# Fitting a nanobody to a DUF1697 domain-containing protein

How do you grip a surface that mixes charge with grease? At this site on a DUF1697 domain-containing protein from the Terrabacteria group, acidic side chains lie close to hydrophobic patches on helices. A binder has to cover nonpolar surface while accommodating carboxylates that are costly to pull out of water.

The target sequence: MLYIAFLRGMNVPGRSVKMEYLRSVFADMGFSSVRSYIQSGNVFFESDEDDRAVLSDIISSRLRETLGYEVAVCLRTVPELEALVALDPFKGVTVTDDMRCCVVFATERIDPALELPMISPKKDMEIIRANPYEAFVVWYLINGKAPAAKGFQESVLGRDATTRYFHTVVKILDAAKKGAV

The starting nanobody: QVQLVESGGGSVQAGGSLRLSCAASGQTSFIYQMGWFRQAPGKEREGVAALRRRKVKTYYADSVKGRFTVSLDNAKNTVYLQMNSLKPEDTALYYCAATTVVLSISLKPEDFQYWGQGTQVTVSA

Predicted complex (target, then binder):
Amino acid sequence: MLYIAFLRGMNVPGRSVKMEYLRSVFADMGFSSVRSYIQSGNVFFESDEDDRAVLSDIISSRLRETLGYEVAVCLRTVPELEALVALDPFKGVTVTDDMRCCVVFATERIDPALELPMISPKKDMEIIRANPYEAFVVWYLINGKAPAAKGFQESVLGRDATTRYFHTVVKILDAAKKGAV
Amino acid sequence: QVQLVESGGGSVQAGGSLRLSCAASGQTSFIYQMGWFRQAPGKEREGVAALRRRKVKTYYADSVKGRFTVSLDNAKNTVYLQMNSLKPEDTALYYCAATTVVLSISLKPEDFQYWGQGTQVTVSA
Repeated sequence: MLYIAFLRGMNVPGRSVKMEYLRSVFADMGFSSVRSYIQSGNVFFESDEDDRAVLSDIISSRLRETLGYEVAVCLRTVPELEALVALDPFKGVTVTDDMRCCVVFATERIDPALELPMISPKKDMEIIRANPYEAFVVWYLINGKAPAAKGFQESVLGRDATTRYFHTVVKILDAAKKGAV
Repeated sequence: QVQLVESGGGSVQAGGSLRLSCAASGQTSFIYQMGWFRQAPGKEREGVAALRRRKVKTYYADSVKGRFTVSLDNAKNTVYLQMNSLKPEDTALYYCAATTVVLSISLKPEDFQYWGQGTQVTVSA
């Protein structure tokens, strides 16, 4: 099964890792067809293990011991990302230069009782739609700056959740499918 | 980088019980699966029982199901094989094995990277 690992907090200031080395860590776990996309910690791999809790746990543990810091891991499959993109989740949103369309990948089930759309107290982000394990969020740039996921977004969607721009998710999916050919 | 030491082998009459232990040391946090294998004189090494460490899952050879139980003590990095209702056919050198490779639970010797020296189990009629 082909997985995409979304790694939280890769290549932030003070914690640089070469993608070649990161790929070697995954390969040493016995994963096949290991590839990466850009430096934000998007790793593609194949495994016969289908228990995602087991995969997430061993990957995060191995990365912590190898890199020396905690790395949260969100796993998705190609079919899951295809279904997510096919939703066209930002249809009906008039996107301006002050907006960024984001996908938030949760590690725990998102509260099904959330009333959506939900705008943050600072009005700098709006959760417009949610699946059980993904949320679709519009970030509003204030003075040209994107809001931080820490605070409101983490309090609603979880501290280990990982955010990507939607256009980046589309590019990640395309890259994963090209290697699978 | 992983070392395995078996203990608990010995001689027992048919119908008896033995408990084997395998203590792991070194980079034990990297271990994904541990297993027990055996080799009788003139036969190939065969898988007996396997255990996945995280979210524990076990798998047994058909010849030992219901008689043998594999278990894990994570605090001691030790896997056990409880062998009950022993038969003369269980006589073999028993090996502990481990792998750091993430793969489906396996009884195939080629899927395991690290091996102990073995402990002899002898079951007399």

Residues are numbered sequentially along each chain, with no antibody numbering scheme. All structures and binding effects here were computed and would need experimental confirmation. Each variant was compared with its parent, the best design up to that point.

## K to R at position 55, V to L at position 101

The binder's K55, in CDR2, formed a salt bridge with target D51 and lay against target V54. Its V101, in CDR3, rested on target G30. In the double variant, the predicted bond with the target was stronger, and this became the parent. R55 kept lysine's contacts and added target A53, while L101 stayed on G30. Broader coverage may have helped, but neither mutation can take the credit alone.

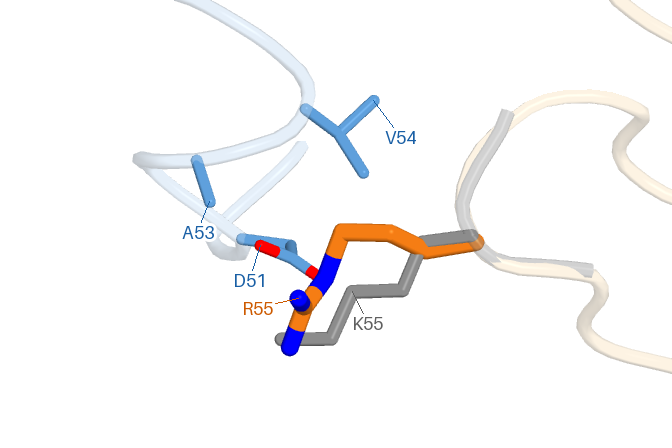
K to R at position 55 beside target D51, A53 and V54, with the old side chain gray, the new one orange and target residues blue. In every panel, a dashed line is a polar contact in that particular model; the text follows the consensus of the predictions, so the two can differ.

## R to E at position 52

The binder's R52, in CDR2, paired with target E49 and D51 and leaned on target V54. With glutamate there, affinity was predicted to fall sharply. E52 put negative charge near E49, a likely source of repulsion, and binder R55 picking up a bridge to E49 did not make up for it.

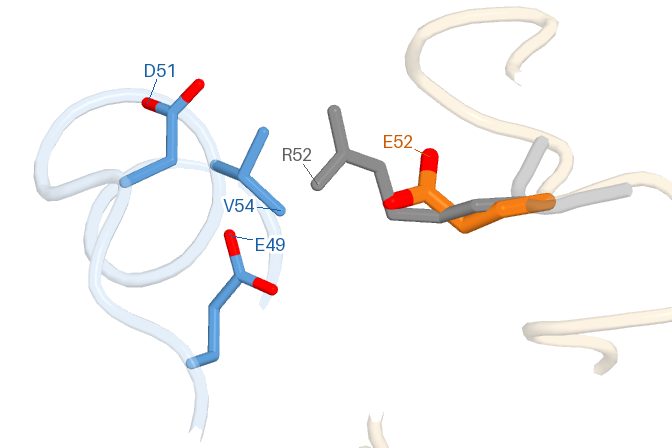
R to E at position 52, with target E49, D51 and V54.

## R to E at position 55

The binder's R55 bridged to target D51 and covered target A53 and V54. Modelling glutamate there suggested much poorer binding. No reliable pose emerged, though an acid facing D51 would plausibly be repelled.

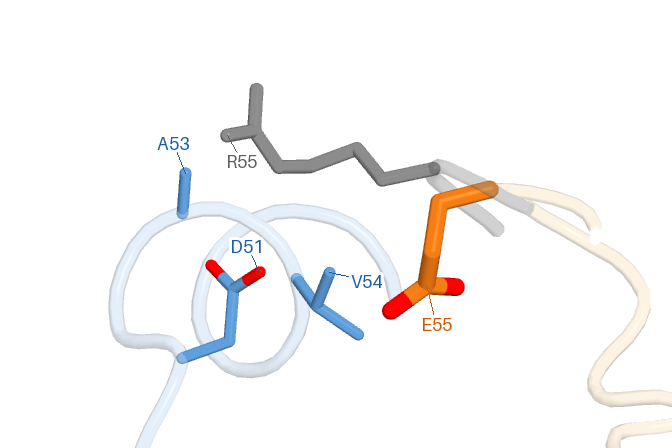
R to E at position 55, with target D51, A53 and V54.

## R to E at position 52, S to R at position 104

This variant combined the reversal at R52, the partner of target E49 and D51, with a mutation of CDR3's S104, which hydrogen-bonded to target D48. Here was the deal: it was predicted to bind worse. E52 again sat near E49, while R104 lay against D48 and hydrogen-bonded to its backbone. The loss was smaller than with E52 alone, suggesting that positive charge at 104 helped.

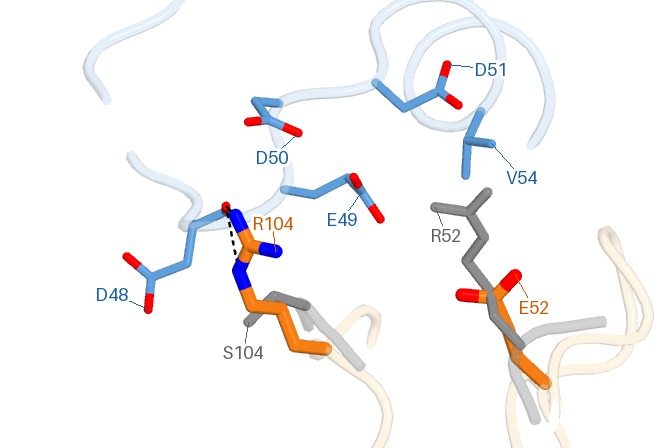
S to R at position 104 and R to E at position 52, with target D48, E49, D50, D51 and V54.

## R to D at position 52

Next, a shorter acid replaced the arginine that bridged to target E49 and D51. In this variant, the computed bond was far weaker than in the parent. The pose was uncertain, but the likely problem was again a carboxylate among carboxylates.

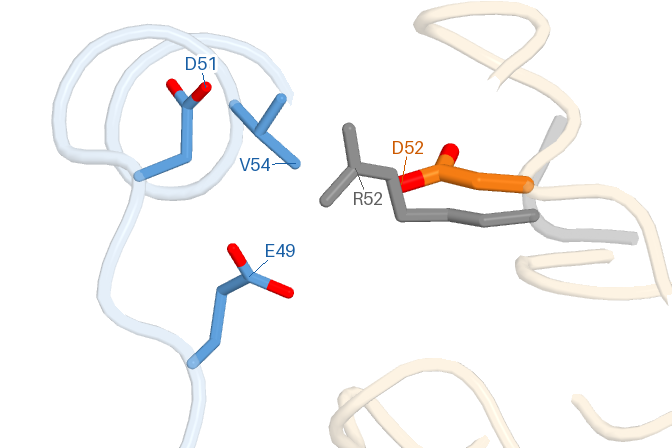
R to D at position 52, with target E49, D51 and V54.

## R to V at position 55

The binder's R55 offered charge to target D51 and nonpolar contact to target A53 and V54. With valine in its place, affinity was expected to drop steeply. V55 held on to target V54 alone, apparently too short for A53 and unable to form a salt bridge.

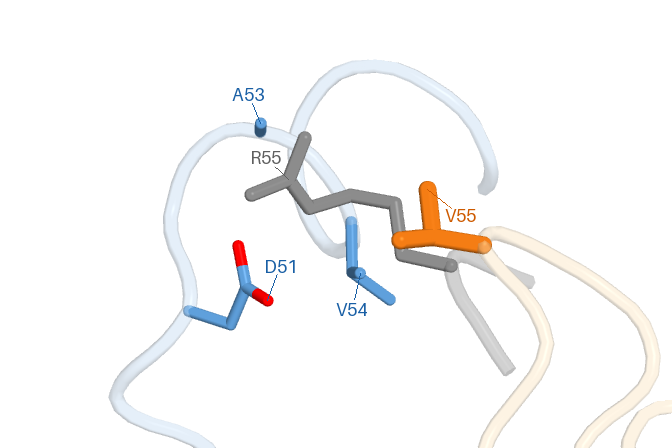
R to V at position 55, with target D51, A53 and V54.

## R to L at position 55

Leucine then replaced the same arginine beside target D51, A53 and V54. The calculation suggested poorer binding, though less so than with valine. L55 preserved the packing on A53 and V54 but lost the salt bridge, implying that both reach and charge contributed.

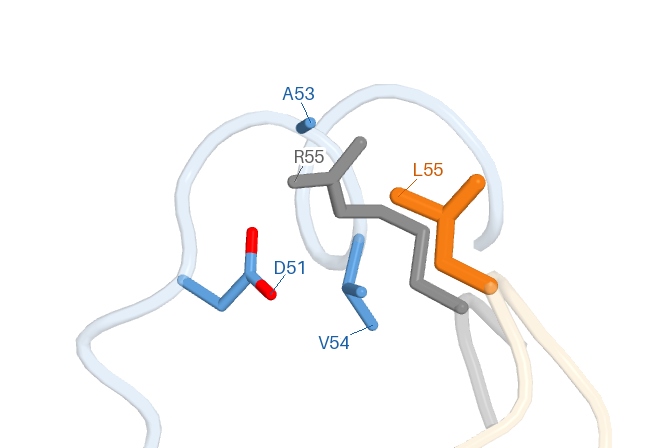
R to L at position 55, with target D51, A53 and V54.

## R to H at position 52, L to Y at position 103

The binder's R52 paired with target E49 and D51, whereas CDR3's L103 only grazed target G30, D48 and E49. This variant was predicted to bind much worse, and it found no dependable pose. Histidine is shorter than arginine and mostly neutral, which may explain the loss, but the tyrosine could also have contributed.

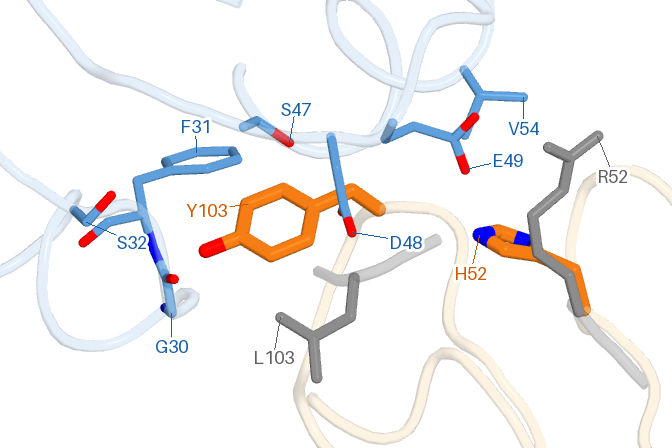
R to H at position 52 and L to Y at position 103, laid onto the parent's pose, with target G30, F31, S32, S47, D48, E49 and V54.

## R to F at position 54, V to Y at position 102

The binder's R54 lay across target V54 and I58, bridged to D57 and hydrogen-bonded to S61. Its V102 nestled against target M29, F31 and I58, making a backbone-to-backbone hydrogen bond with M29. With both aromatics, the predicted bond was far weaker. The complex could not be placed confidently. Tyrosine may have crowded the space at 102, though the mutations were not separated.

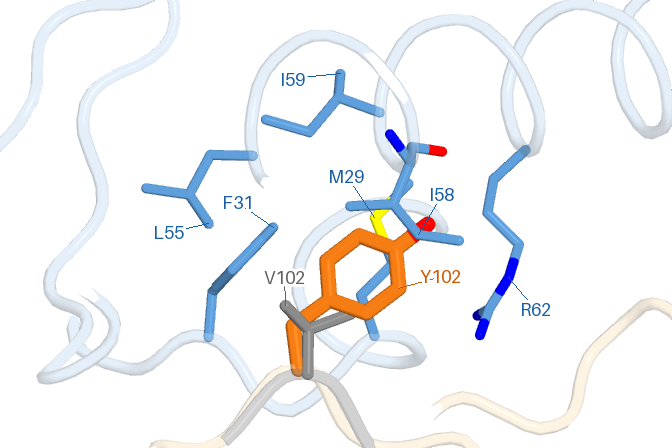
V to Y at position 102, laid onto the parent's pose, with target M29, F31, L55, I58, I59 and R62.

## R to N at position 52, V to F at position 102

These mutations replaced the binder's arginine beside target E49 and D51 and its valine against target M29, F31 and I58. Affinity was predicted to fall a long way, and no trustworthy pose appeared. Lost charge, added bulk or both could have been responsible.

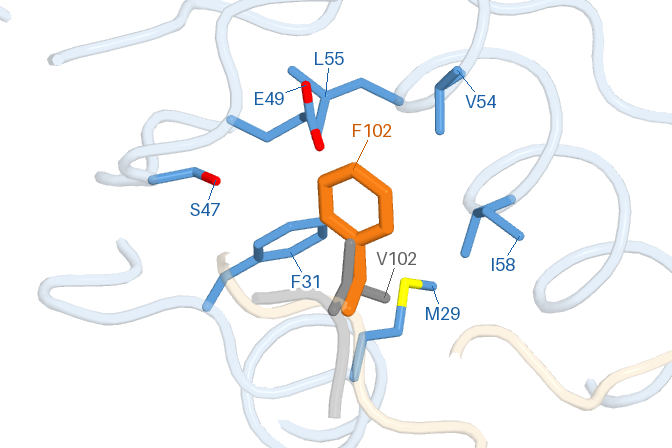
V to F at position 102, with target M29, F31, S47, E49, V54, L55 and I58.

## M to L at position 34, R to G at position 55

The binder's M34, in CDR1, had no lasting contact with the target, while R55 engaged target D51, A53 and V54. Modelling the pair suggested roughly unchanged binding, and the parent was retained. L34 stayed out of the interface and G55 only brushed target V54. The contacts do not explain why this was tolerated when valine and leucine at 55 were not.

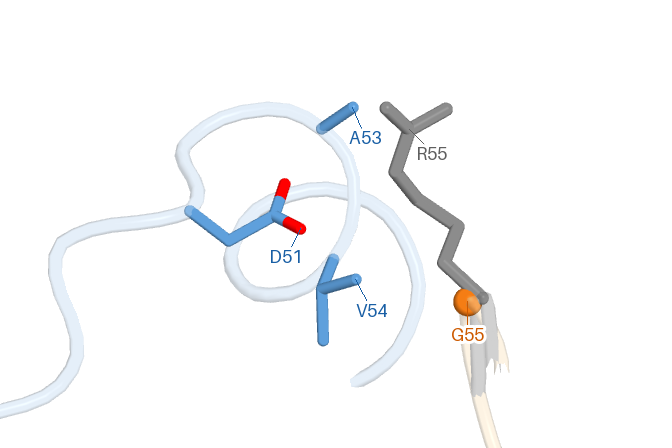
R to G at position 55, with target D51, A53 and V54.

## R to Y at position 52

Here an aromatic ring replaced the binder arginine that met target E49, D51 and V54. The verdict was much worse predicted binding. Y52 hardly reached E49. Binder R55 turned toward target E49 and D50, leaving A53 and V54, and binder Y32 also lost target V54. Arginine at 52 may therefore have helped position its neighbours.

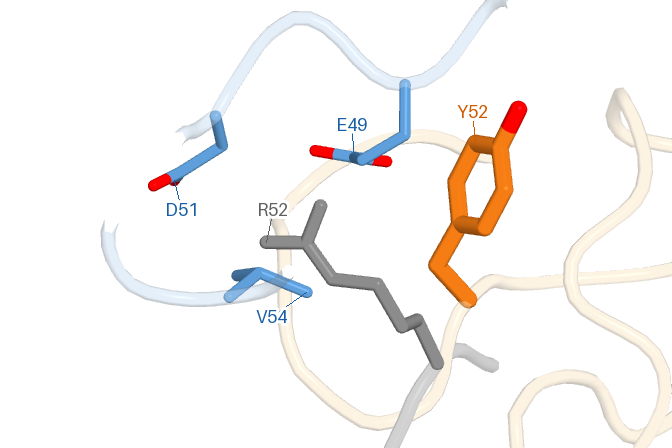
R to Y at position 52, with target E49, D51 and V54.

## S to K at position 104

The binder's S104 was hydrogen-bonded to target D48. In the lysine variant, the modelled bond with the target was stronger, making it the new parent. K104 gave up the hydrogen bonding and rested against D48. No salt bridge appeared, but general attraction to this acidic loop would fit both this result and the earlier effect of arginine.

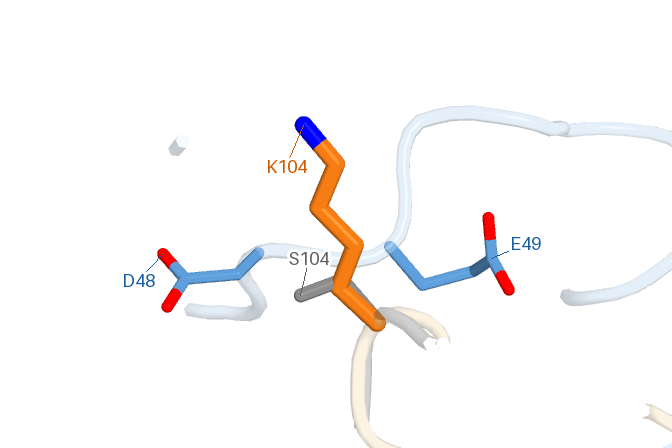
S to K at position 104, with target D48 and E49.

## R to V at position 54

The binder's R54 stretched over target V54, D57 and I58, with a salt bridge to D57 and a hydrogen bond to S61. With valine there, affinity was predicted to rise, and the mutation was carried forward.

The new valine kept the hydrophobic contacts with target V54 and I58, while binder R55 switched its bridge from target D51 to D57. Binder R52 also lost D51, and binder Y32 lost its hydrogen bond to target E49. A compact side chain probably covered this patch well enough, with R55 supplying the charge.

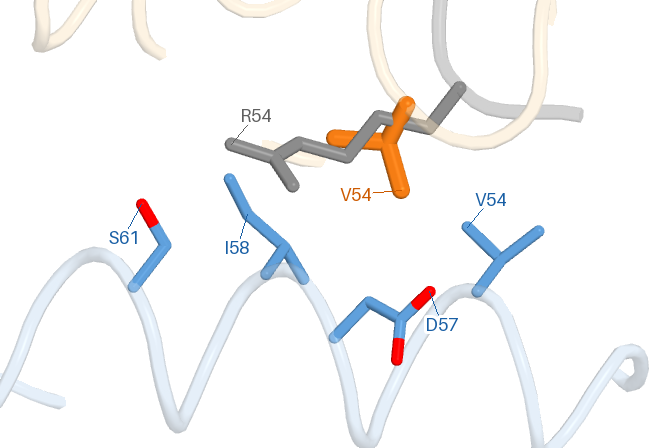
R to V at position 54, with target V54, D57, I58 and S61.

## V to I at position 102

The binder's V102 sat against target M29, F31 and I58, its backbone bonded to M29. Modelling isoleucine suggested poorer binding. I102 kept all of those contacts and added target R62, so the contacts alone do not explain the loss. Even one extra carbon may have strained a snug fit.

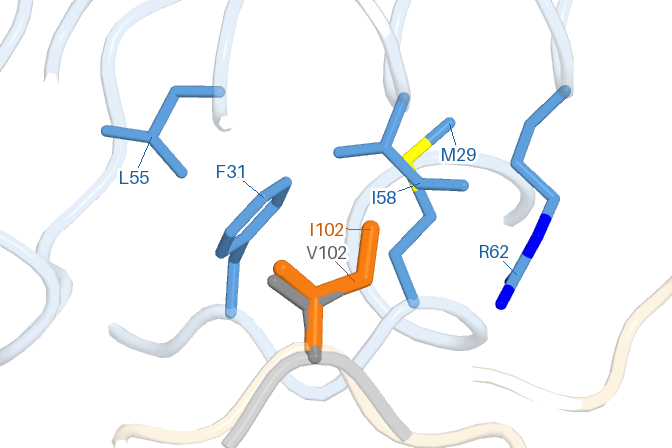
V to I at position 102, with target M29, F31, L55, I58 and R62.

## V to R at position 102

Arginine next replaced the valine among target M29, F31 and I58. This variant was predicted to bind far worse and had no convincing pose. A long, charged side chain was probably a poor match for a small hydrophobic space.

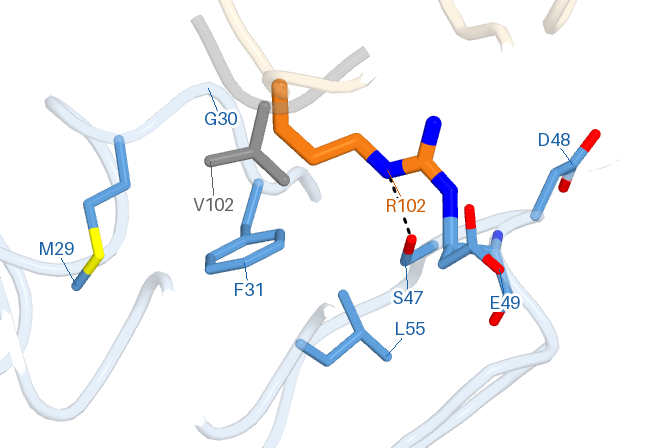
V to R at position 102, with target M29, G30, F31, S47, D48, E49 and L55.

## L to R at position 103

In this parent, the binder's L103 made no consistent target contact. In the arginine variant, the predicted bond was about as strong as before, so leucine stayed. R103 only skimmed target D48 and E49, perhaps too loosely to matter. Added hydrogen bonds from binder Y32 to E49 and from K104's backbone to D48 brought no clear gain.

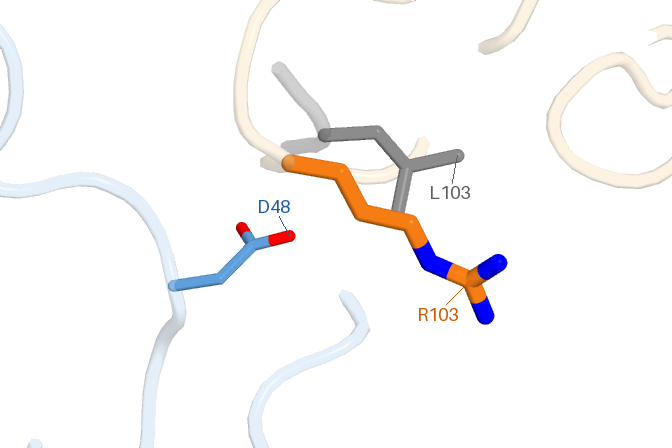
L to R at position 103, with target D48.

## R to G at position 55

The binder's R55 now bridged to target D57 while covering target A53 and V54. With glycine alone, affinity was expected to fall. G55 scarcely met target V54, and the binder's own V54 lost target I58, although Y32 and R52 regained their bonds to target E49 and D51.

R55 may have mattered more once R54 was no longer there to pair with D57. However, the earlier glycine variant also carried L34 and lacked K104, so the comparison is imperfect.

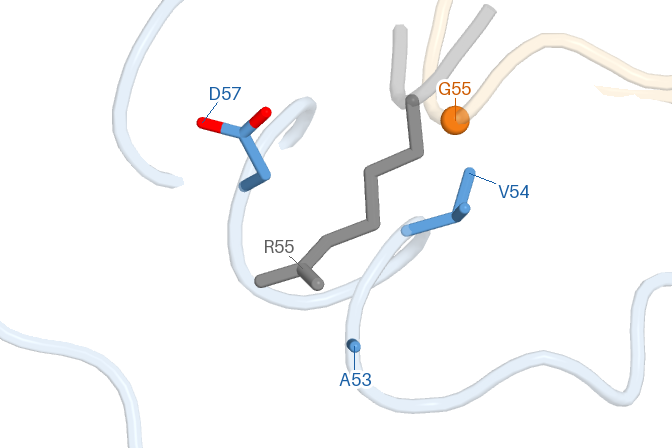
R to G at position 55, with target A53, V54 and D57.

## The resulting design

The best design carried R to V at position 54, K to R at position 55, V to L at position 101 and S to K at position 104. Its predicted binding was far better than that of the starting nanobody, and its interface was modelled with confidence.

Its sequence: QVQLVESGGGSVQAGGSLRLSCAASGQTSFIYQMGWFRQAPGKEREGVAALRRVRVKTYYADSVKGRFTVSLDNAKNTVYLQMNSLKPEDTALYYCAATTLVLKISLKPEDFQYWGQGTQVTVSA

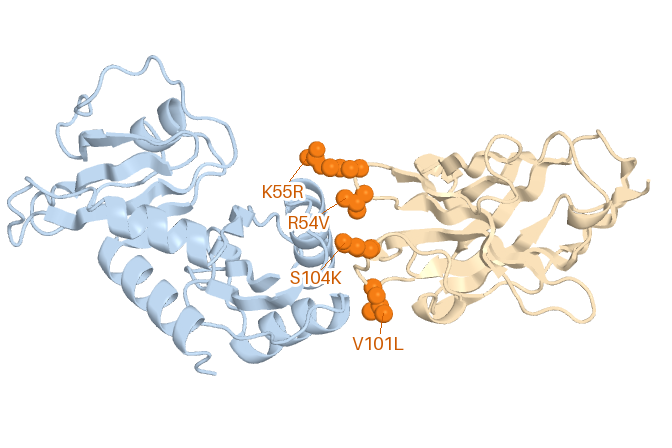
The final complex, with the target pale blue, the binder pale orange and side chains that differ from the start as orange spheres.

## What this target wants

The predictions favor compact hydrophobic contacts flanked by well-placed positive charge. Binder position 102 suited valine, fitted against target M29, F31 and I58 with a backbone bond to M29. Valine also suited binder position 54, covering target V54 and I58 alongside binder Y32.

Arginine was favored at 55, where it combined packing on target A53 and V54 with a salt bridge to D57. Every replacement for binder R52 came with poorer predicted binding, although in the final model it retained only its packing on target V54. Lysine was favored at 104, against target D48 and E49, while extra charge at 103 added little. Binder S29, F30 and T100, which were never varied, hydrogen-bonded to target E65 or R62.

The predictions argue against acids at 52 or 55, neutral substitutes at 52, valine or leucine at 55, and anything larger than valine at 102.